# Mutating a minibinder against a DinB-like protein

The target was a DinB-like domain-containing protein from unclassified Actinomycetota.

Target sequence: MSRQEIARPAGYAPGVGALLSMMEDCRSRTLGEVDRVFPQSIDTPTTWSGNSVGSLLYHIAAIELDWLFADILEEEFPEDTAQWFPHDVREESGRLTPVGGDDLDRHRARLAWVRGYTRAALATLSDDDLGMDRPAGDDGSVTVEWILHHLLQHEAEHRGQLAEIRTSLQS

Starting binder: LEELIARLPSQPTQMEARRQARKIERFLRREGYPEEERREYYREAVRYFDERFPASFADYLFS

The predicted pose of the binder on its target:
């Protein structure tokens, strides 16, 4: 059995690097699920939620982009964001936008495009920056560290939904 | 402030509206507004979001 560890990659402050490694481990597992998706299953909505593998993958990427730029960096989205995210994150009903017509390579590329910015942004942070406050709606606040943890949990939760959909459709 | 408000599209997406709320909060913070005034303005931006979109601002953040 190989040793399992959370690496602290070179080029990052130790705490920042550990969080990035946790996010990359989560992404590796997400991509493992994507590799098992049959192309014809990508856009099939479930009867219990209406979500599809495709809509969940789009959503995972969109939420990472939004938190990274709006809250961590406090910067405008890149100019080419609309090419990757032409849809709003939710419909008027509150359901996730049903993204259709993208193949798995497009979904992998969207995830990678956002993660490239995440890696670049985290390389600019110190461990002290992890404690910086950001407003969180009402009177509350979150820290940058909390946001990174939230993105990890968010992806893991939706990966679980994606895996359930895949298993249901392909068993 | 007025310039930031003028940049908001008449029919913004949820991402655009959330980002505008964050830009306004940042502007007020940099201009030295007291925290309670900044929070009140931000709370009004959250109300705008909740009136306009099916998912609440909190649901958007944590979904």
């Amino acid at each position: 059995m190989s040793r399992q560890e959370i690496a602290r990659p070179a080029g990052y402050a130790p705490g920042v690097g550990a969080l990035l490694s946790m996010m990359e481990d989560c992404r590796s597992r997400t991509l493992g699920e994507v590799d098992r998706v049959f192309p014809q299953s990508i856009d099939t909505p479930t009867t219990w939620s209406g979500n599809s593998v495709g809509s969940l993958l789009y959503h995972i990427a969109a939420i990472e982009l939004d938190w990274l730029f709006a809250d961590i960096l406090e910067e405008e989205f890149p100019e080419d964001t609309a090419q990757w995210f032409p849809h709003d994150v939710r419909e008027e009903s509150g359901r996730l936008t049903p993204v259709g017509g993208d193949d798995l390579d497009r979904h992998r590329a969207r995830l990678a495009w956002v993660r490239g910015y995440t890696r670049a942004a985290l390389a600019t942070l110190s461990d002290d920056d992890l404690g910086m406050d950001r407003p969180a709606g009402d009177d509350g606040s979150v820290t940058v560290e909390w946001i990174l943890h939230h993105l990890l949990q968010h992806e893991a939760e939706h990966r679980g939904q994606l895996a359930e959909i895949r298993t249901s459709l392909q068993s | 402030l007025e310039e930031l408000i003028a940049r908001l599209p008449s029919q913004p997406t949820q991402m655009e509206a959330r980002r505008q709320a964050r830009k306004i909060e940042r502007f007020l913070r940099r201009e030295g507004y007291p925290e309670e005034e900044r929070r009140e303005y931000y709370r009004e931006a959250v109300r705008y979001f909740d009136e306009r979109f099916p998912a609440s601002f909190a649901d958007y953040l944590f979904s």

All structures and binding changes here came from a computational model's predictions, not from measurements.

Round 1. M15K was predicted to impair binding. In the binder's second helix, M15 had rested against target D66, F77 and V89. The lysine variant could not be placed reliably, so its contacts were unknown, but a charged tip probably suited this partly hydrophobic patch poorly. The starting design was kept.

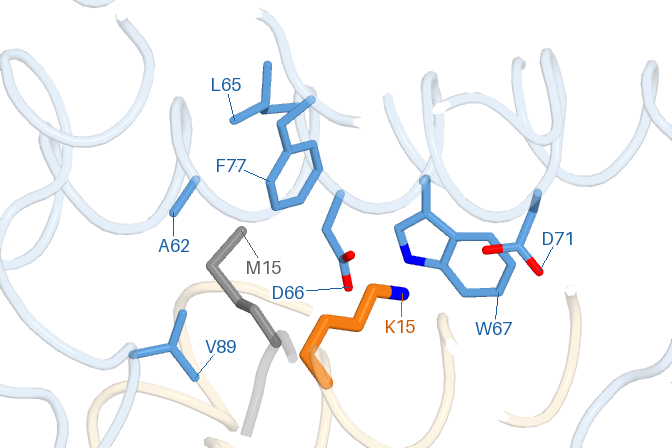
M15K laid onto the earlier pose near target D66, F77 and V89, with the old side chain gray, the new one orange and target residues blue. Each close-up shows one of several predicted models, with close polar atoms joined by dashes; a bond that most other predictions lack is treated as absent in the text.

Round 2. T13A+Y60F was predicted to diminish binding and was dropped. Binder T13, in a loop, had only grazed target D88, while Y60, in the fourth helix, had touched target V89 and hydrogen-bonded to D66. Phenylalanine lacks the hydroxyl for that bond, a plausible cost, but the variant's pose was uncertain and neither mutation was tested alone.

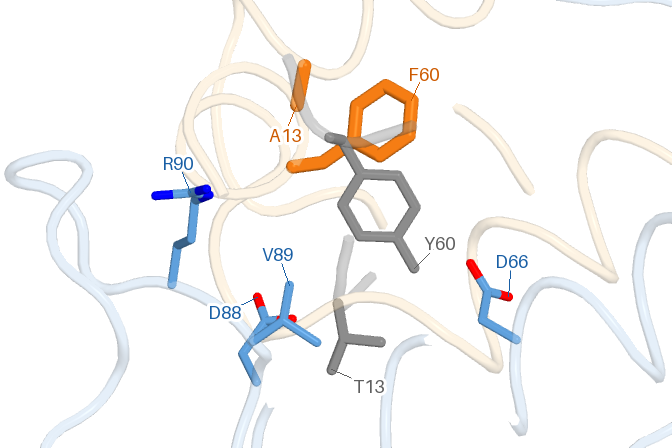
T13A+Y60F laid onto the earlier pose near target D66, D88 and V89.

Round 3. S63D was predicted to boost binding greatly. The binder's C-terminal serine had hydrogen-bonded to target R90 and, through its backbone, to H59, H154 and H158. Aspartate formed a salt bridge with R90, lay against target H59 and I63, and made a backbone hydrogen bond to H150. The new charge pairing probably helped, though the pose also shifted, bringing binder M15 onto target L65 and F85. This became the best design so far.

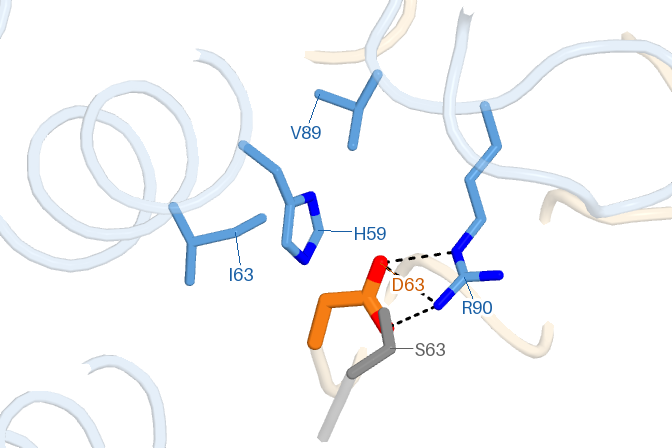
S63D beside target H59, I63 and R90.

Round 4. P54G+S56G was predicted to improve binding by a large margin. Binder P54, in the loop before the fourth helix, had leaned on target E92, while S56 had touched target R90 and hydrogen-bonded to the E91 backbone. Afterwards G54 hardly reached E92, G56 formed a backbone-to-backbone hydrogen bond with it, and binder Y60 settled against target R90. Small, flexible glycines may have let the two backbones fit together, though their shares could not be separated. Both joined S63D in the best design so far.

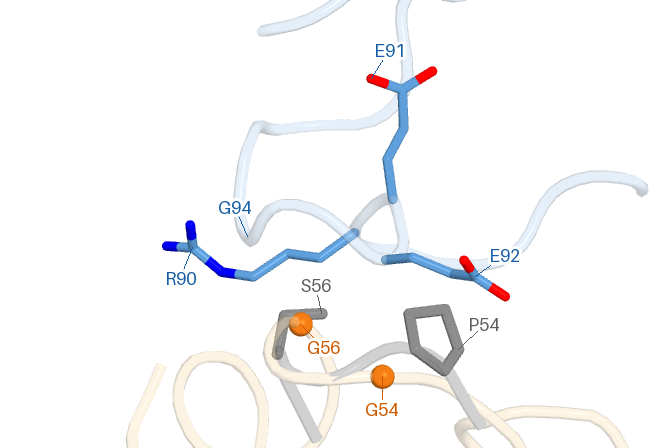
P54G+S56G beside target R90, E91 and E92.

Round 5. R22N was predicted to be highly damaging. From the second helix, binder R22 had formed a salt bridge with target D71 and touched A136. Asparagine hydrogen-bonded to D71 and the target's A70 backbone, but a short, neutral side chain apparently could not replace arginine's reach and charge. The arginine stayed.

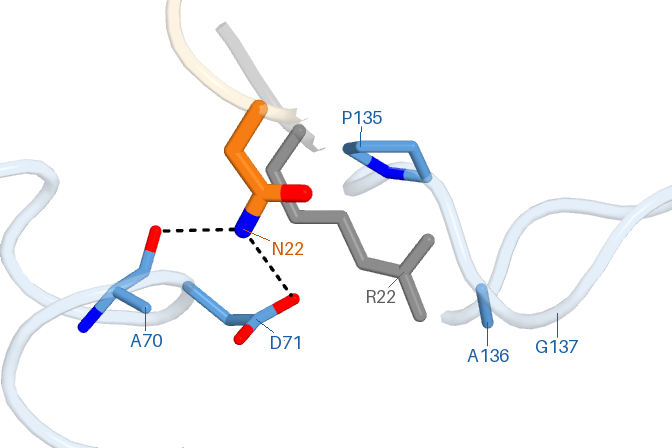
R22N near target A70, D71 and A136.

Round 6. R26N was also set aside, as it was predicted to diminish binding sharply. One helical turn further along, binder R26 had formed a salt bridge with target E74, hydrogen-bonded to the A70 backbone and rested on E74 and P135. Asparagine only touched E74, suggesting that a long, positive side chain was needed to span these sites.

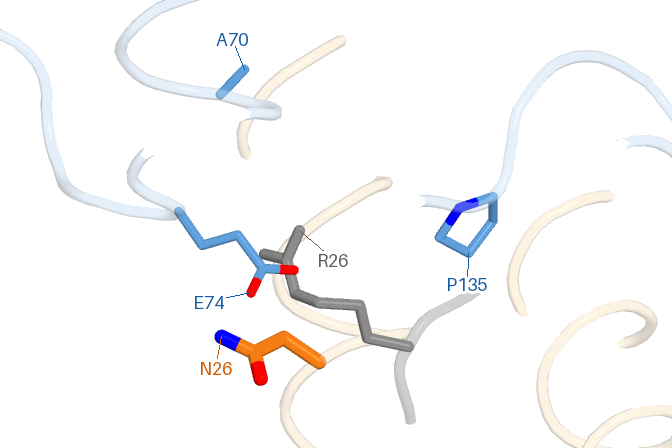
R26N near target A70, E74 and P135.

Round 7. E25D was predicted to impair binding and was not kept. Like the glutamate in the binder's second helix, aspartate touched target P135 and hydrogen-bonded to the G137 backbone, so its own contacts did not explain the result. Holding them with a shorter side chain may have displaced neighbours, since binder R29 lost its bonds to target D139 and S141.

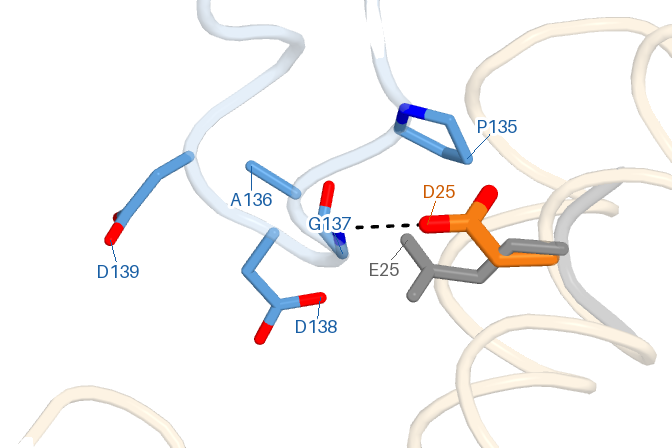
E25D beside target P135, G137 and D139.

Round 8. D63E was predicted to be damaging. Glutamate at the binder's tip retained the salt bridge to target R90 and the backbone bond to H150, and it hydrogen-bonded to target H59. However, binder Y60 lost contact with R90. With the charge unchanged, the extra length probably fitted less well, and aspartate was retained.

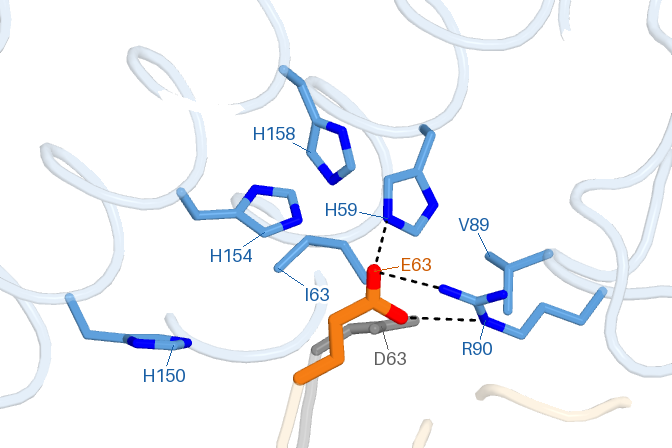
D63E among target H59, R90 and H150.

Round 9. M15F+R19Q was predicted to impair binding severely. Binder M15 had nestled among target A62, L65, F77 and F85, and the phenylalanine traded L65 for D66 and V89. One turn along, binder R19 had lain across target A70, E75, E76 and F77. Glutamine kept its hydrogen bond to the E75 backbone but no longer lay against E75 or E76. A rigid ring may have fitted worse than flexible methionine, though the mutations were not separated. Neither was kept.

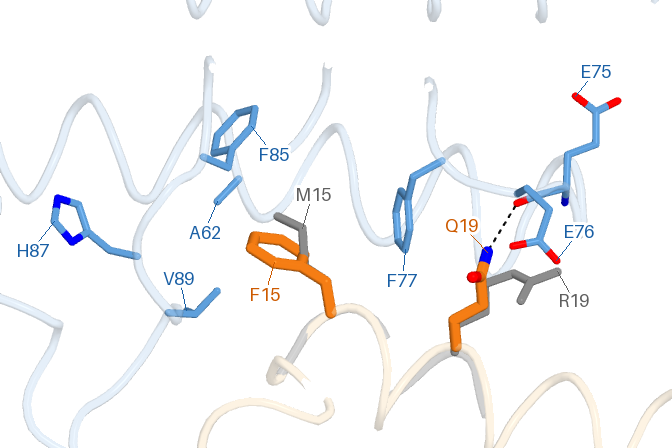
M15F+R19Q near target A62, E75, E76, F77 and F85.

Round 10. R26Q was predicted to diminish binding, though less than R26N had. Glutamine touched target E74 and hydrogen-bonded to its backbone, but gave up arginine's salt bridge and its contacts with target A70 and P135. Being longer than asparagine perhaps softened the loss of charge. Binder R26 remained.

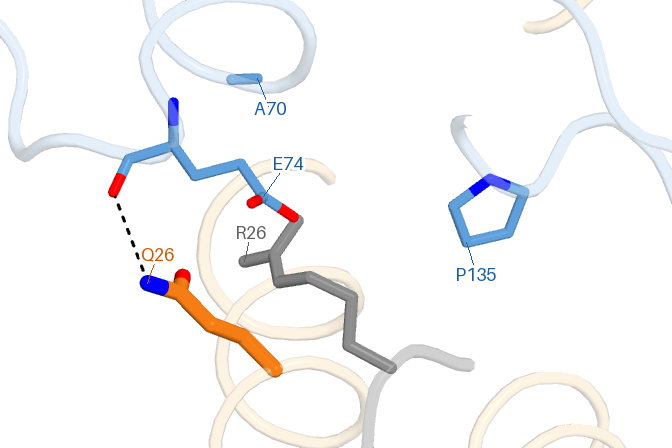
R26Q near target A70, E74 and P135.

Round 11. For G54K, the model predicted greatly impaired binding. Lysine in this binder loop rested on target E92, which glycine had only brushed, but formed no salt bridge. Farther away, binder M15 lost target F85 and binder E25 lost its bond to target G137. The loop may have needed glycine's backbone freedom more than an added contact, and glycine stayed.

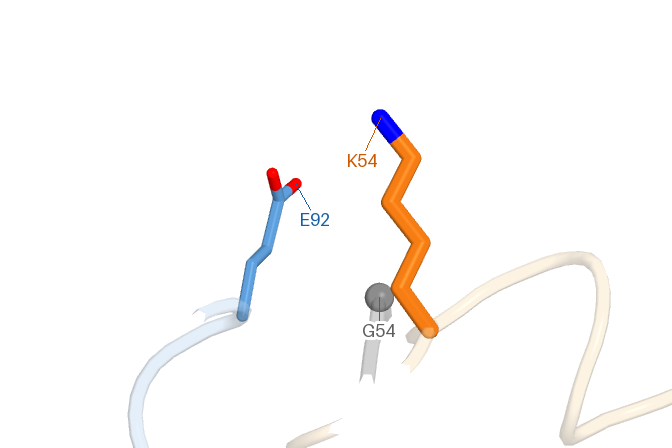
G54K beside target E92.

Round 12. R19Q+E25Q was predicted to be tolerated, with about the same binding. Binder Q19 again gave up packing against target E75 and E76 while keeping A70, F77 and the E75 backbone bond. Binder Q25 matched glutamate's contacts with target P135 and G137. Neither original charge seemed essential, although opposing effects could have cancelled. This also pointed tentatively to M15F as the main problem in round 9. The best design so far was unchanged.

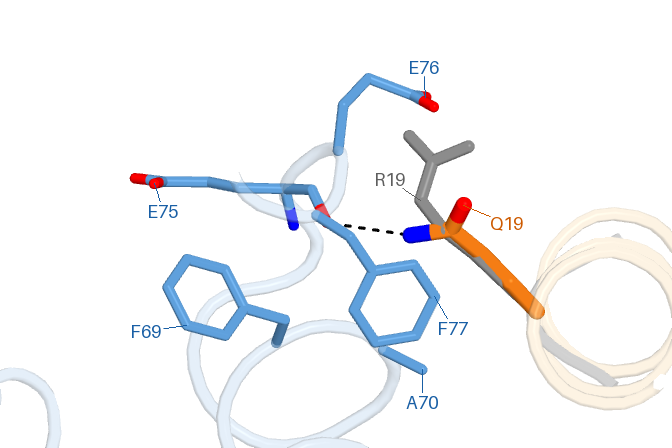
R19Q near target A70, E75, E76 and F77.

Round 13. R19Q+L28A was predicted to be damaging and was discarded. Binder Q19 held only target F77 and the E75 backbone, losing A70 and E76. Neither leucine nor alanine at binder position 28 had a lasting contact with the target. Since R19Q had been tolerated in another pairing, the smaller alanine may have weakened the binder's internal support for its second helix, but that was not tested alone.

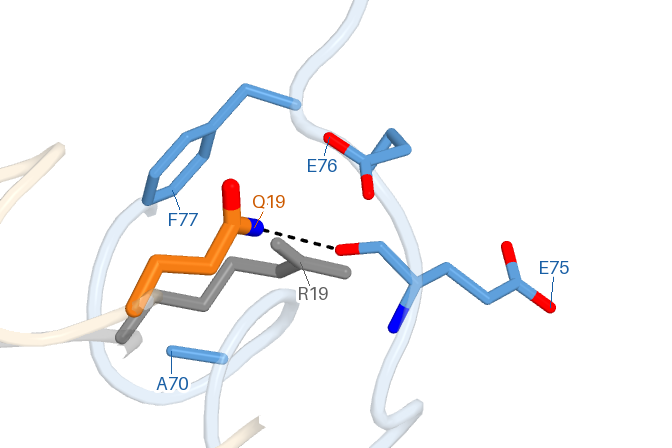
R19Q near target A70, E75 and F77.

Round 14. Q14Y was predicted to diminish binding greatly. Early in the second helix, binder Q14 had hydrogen-bonded to the backbone of target V89 and R90. Tyrosine kept a backbone bond to target D88 and lay against D88 and R90, but lost the side-chain bonds. Ring packing seemed a poor substitute for an amide matched to this loop, so glutamine was kept.

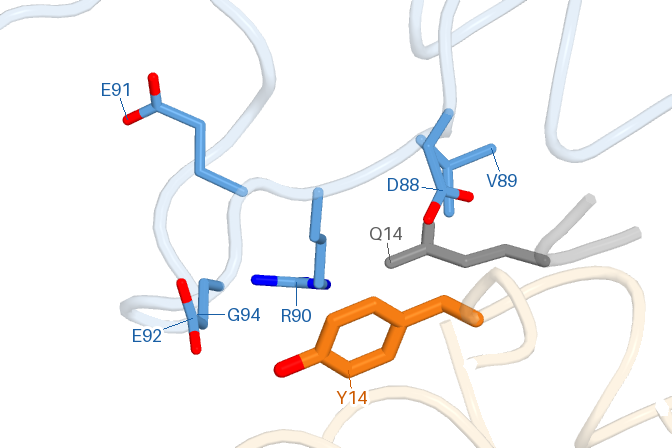
Q14Y beside target D88, V89 and R90.

Round 15. R22Y was predicted to impair binding severely, and no dependable pose emerged. Tyrosine could not have reproduced binder R22's salt bridge to target D71. Together with R22N, this suggested a need for positive charge here, and arginine was retained.

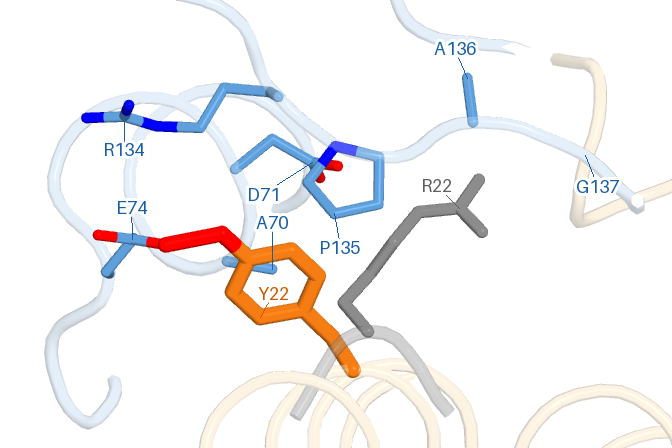
R22Y near target D71 and A136.

Round 16. With R26H, the prediction was diminished binding. Histidine only skimmed target E74 and P135, without arginine's salt bridge or its bond to the A70 backbone. Shorter and usually neutral, it probably shared the limitations of asparagine and glutamine, and it was not adopted.

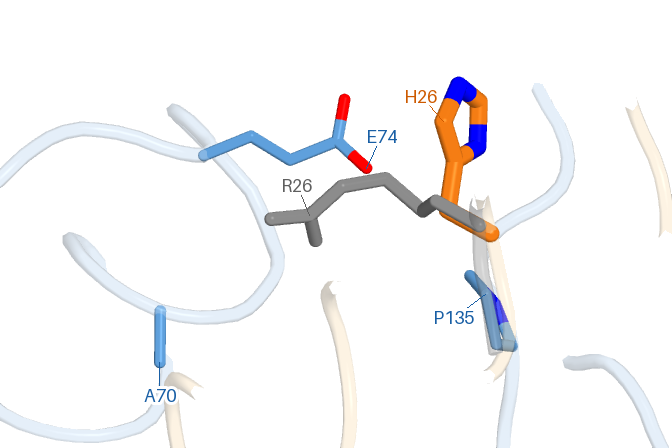
R26H near target A70, E74 and P135.

The best design overall was that of round 4, carrying P54G+S56G+S63D. It had a confidently modelled interface and was predicted to bind far better than the start.

Final binder: LEELIARLPSQPTQMEARRQARKIERFLRREGYPEEERREYYREAVRYFDERFGAGFADYLFD

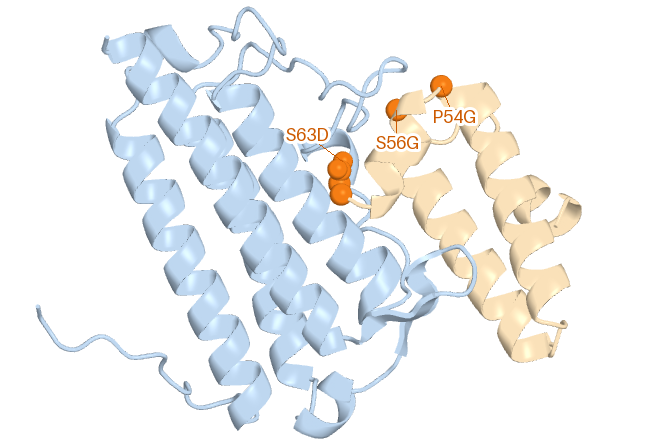
The final complex, with the target pale blue, the binder pale orange and the side chains that differ from the start as orange spheres.

Against this target, the predictions favored a second helix presenting long, positive side chains to an acidic surface: binder R22 to target D71 and binder R26 to target E74. Binder R18, never varied, also paired with target D66 and D71. The same helix did best with flexible, hydrophobic M15 near target F77 and F85, and with the Q14 amide bonding to the target's V89 and R90 backbone. Binder positions 19 and 25 accepted glutamine together, but shortening position 25 was unfavorable.

At the binder's C-terminal end, the predictions favored a short acidic residue at 63 for target R90 and the glycine pair at 54 and 56 beside target E92. More tentatively, they supported keeping the binder's Y60 hydroxyl for target D66 and its L28 for internal support. They argued against neutral replacements at binder positions 22 and 26, lysine at 15 or 54, a longer acid at 63, and an aromatic ring at 14 or, probably, 15.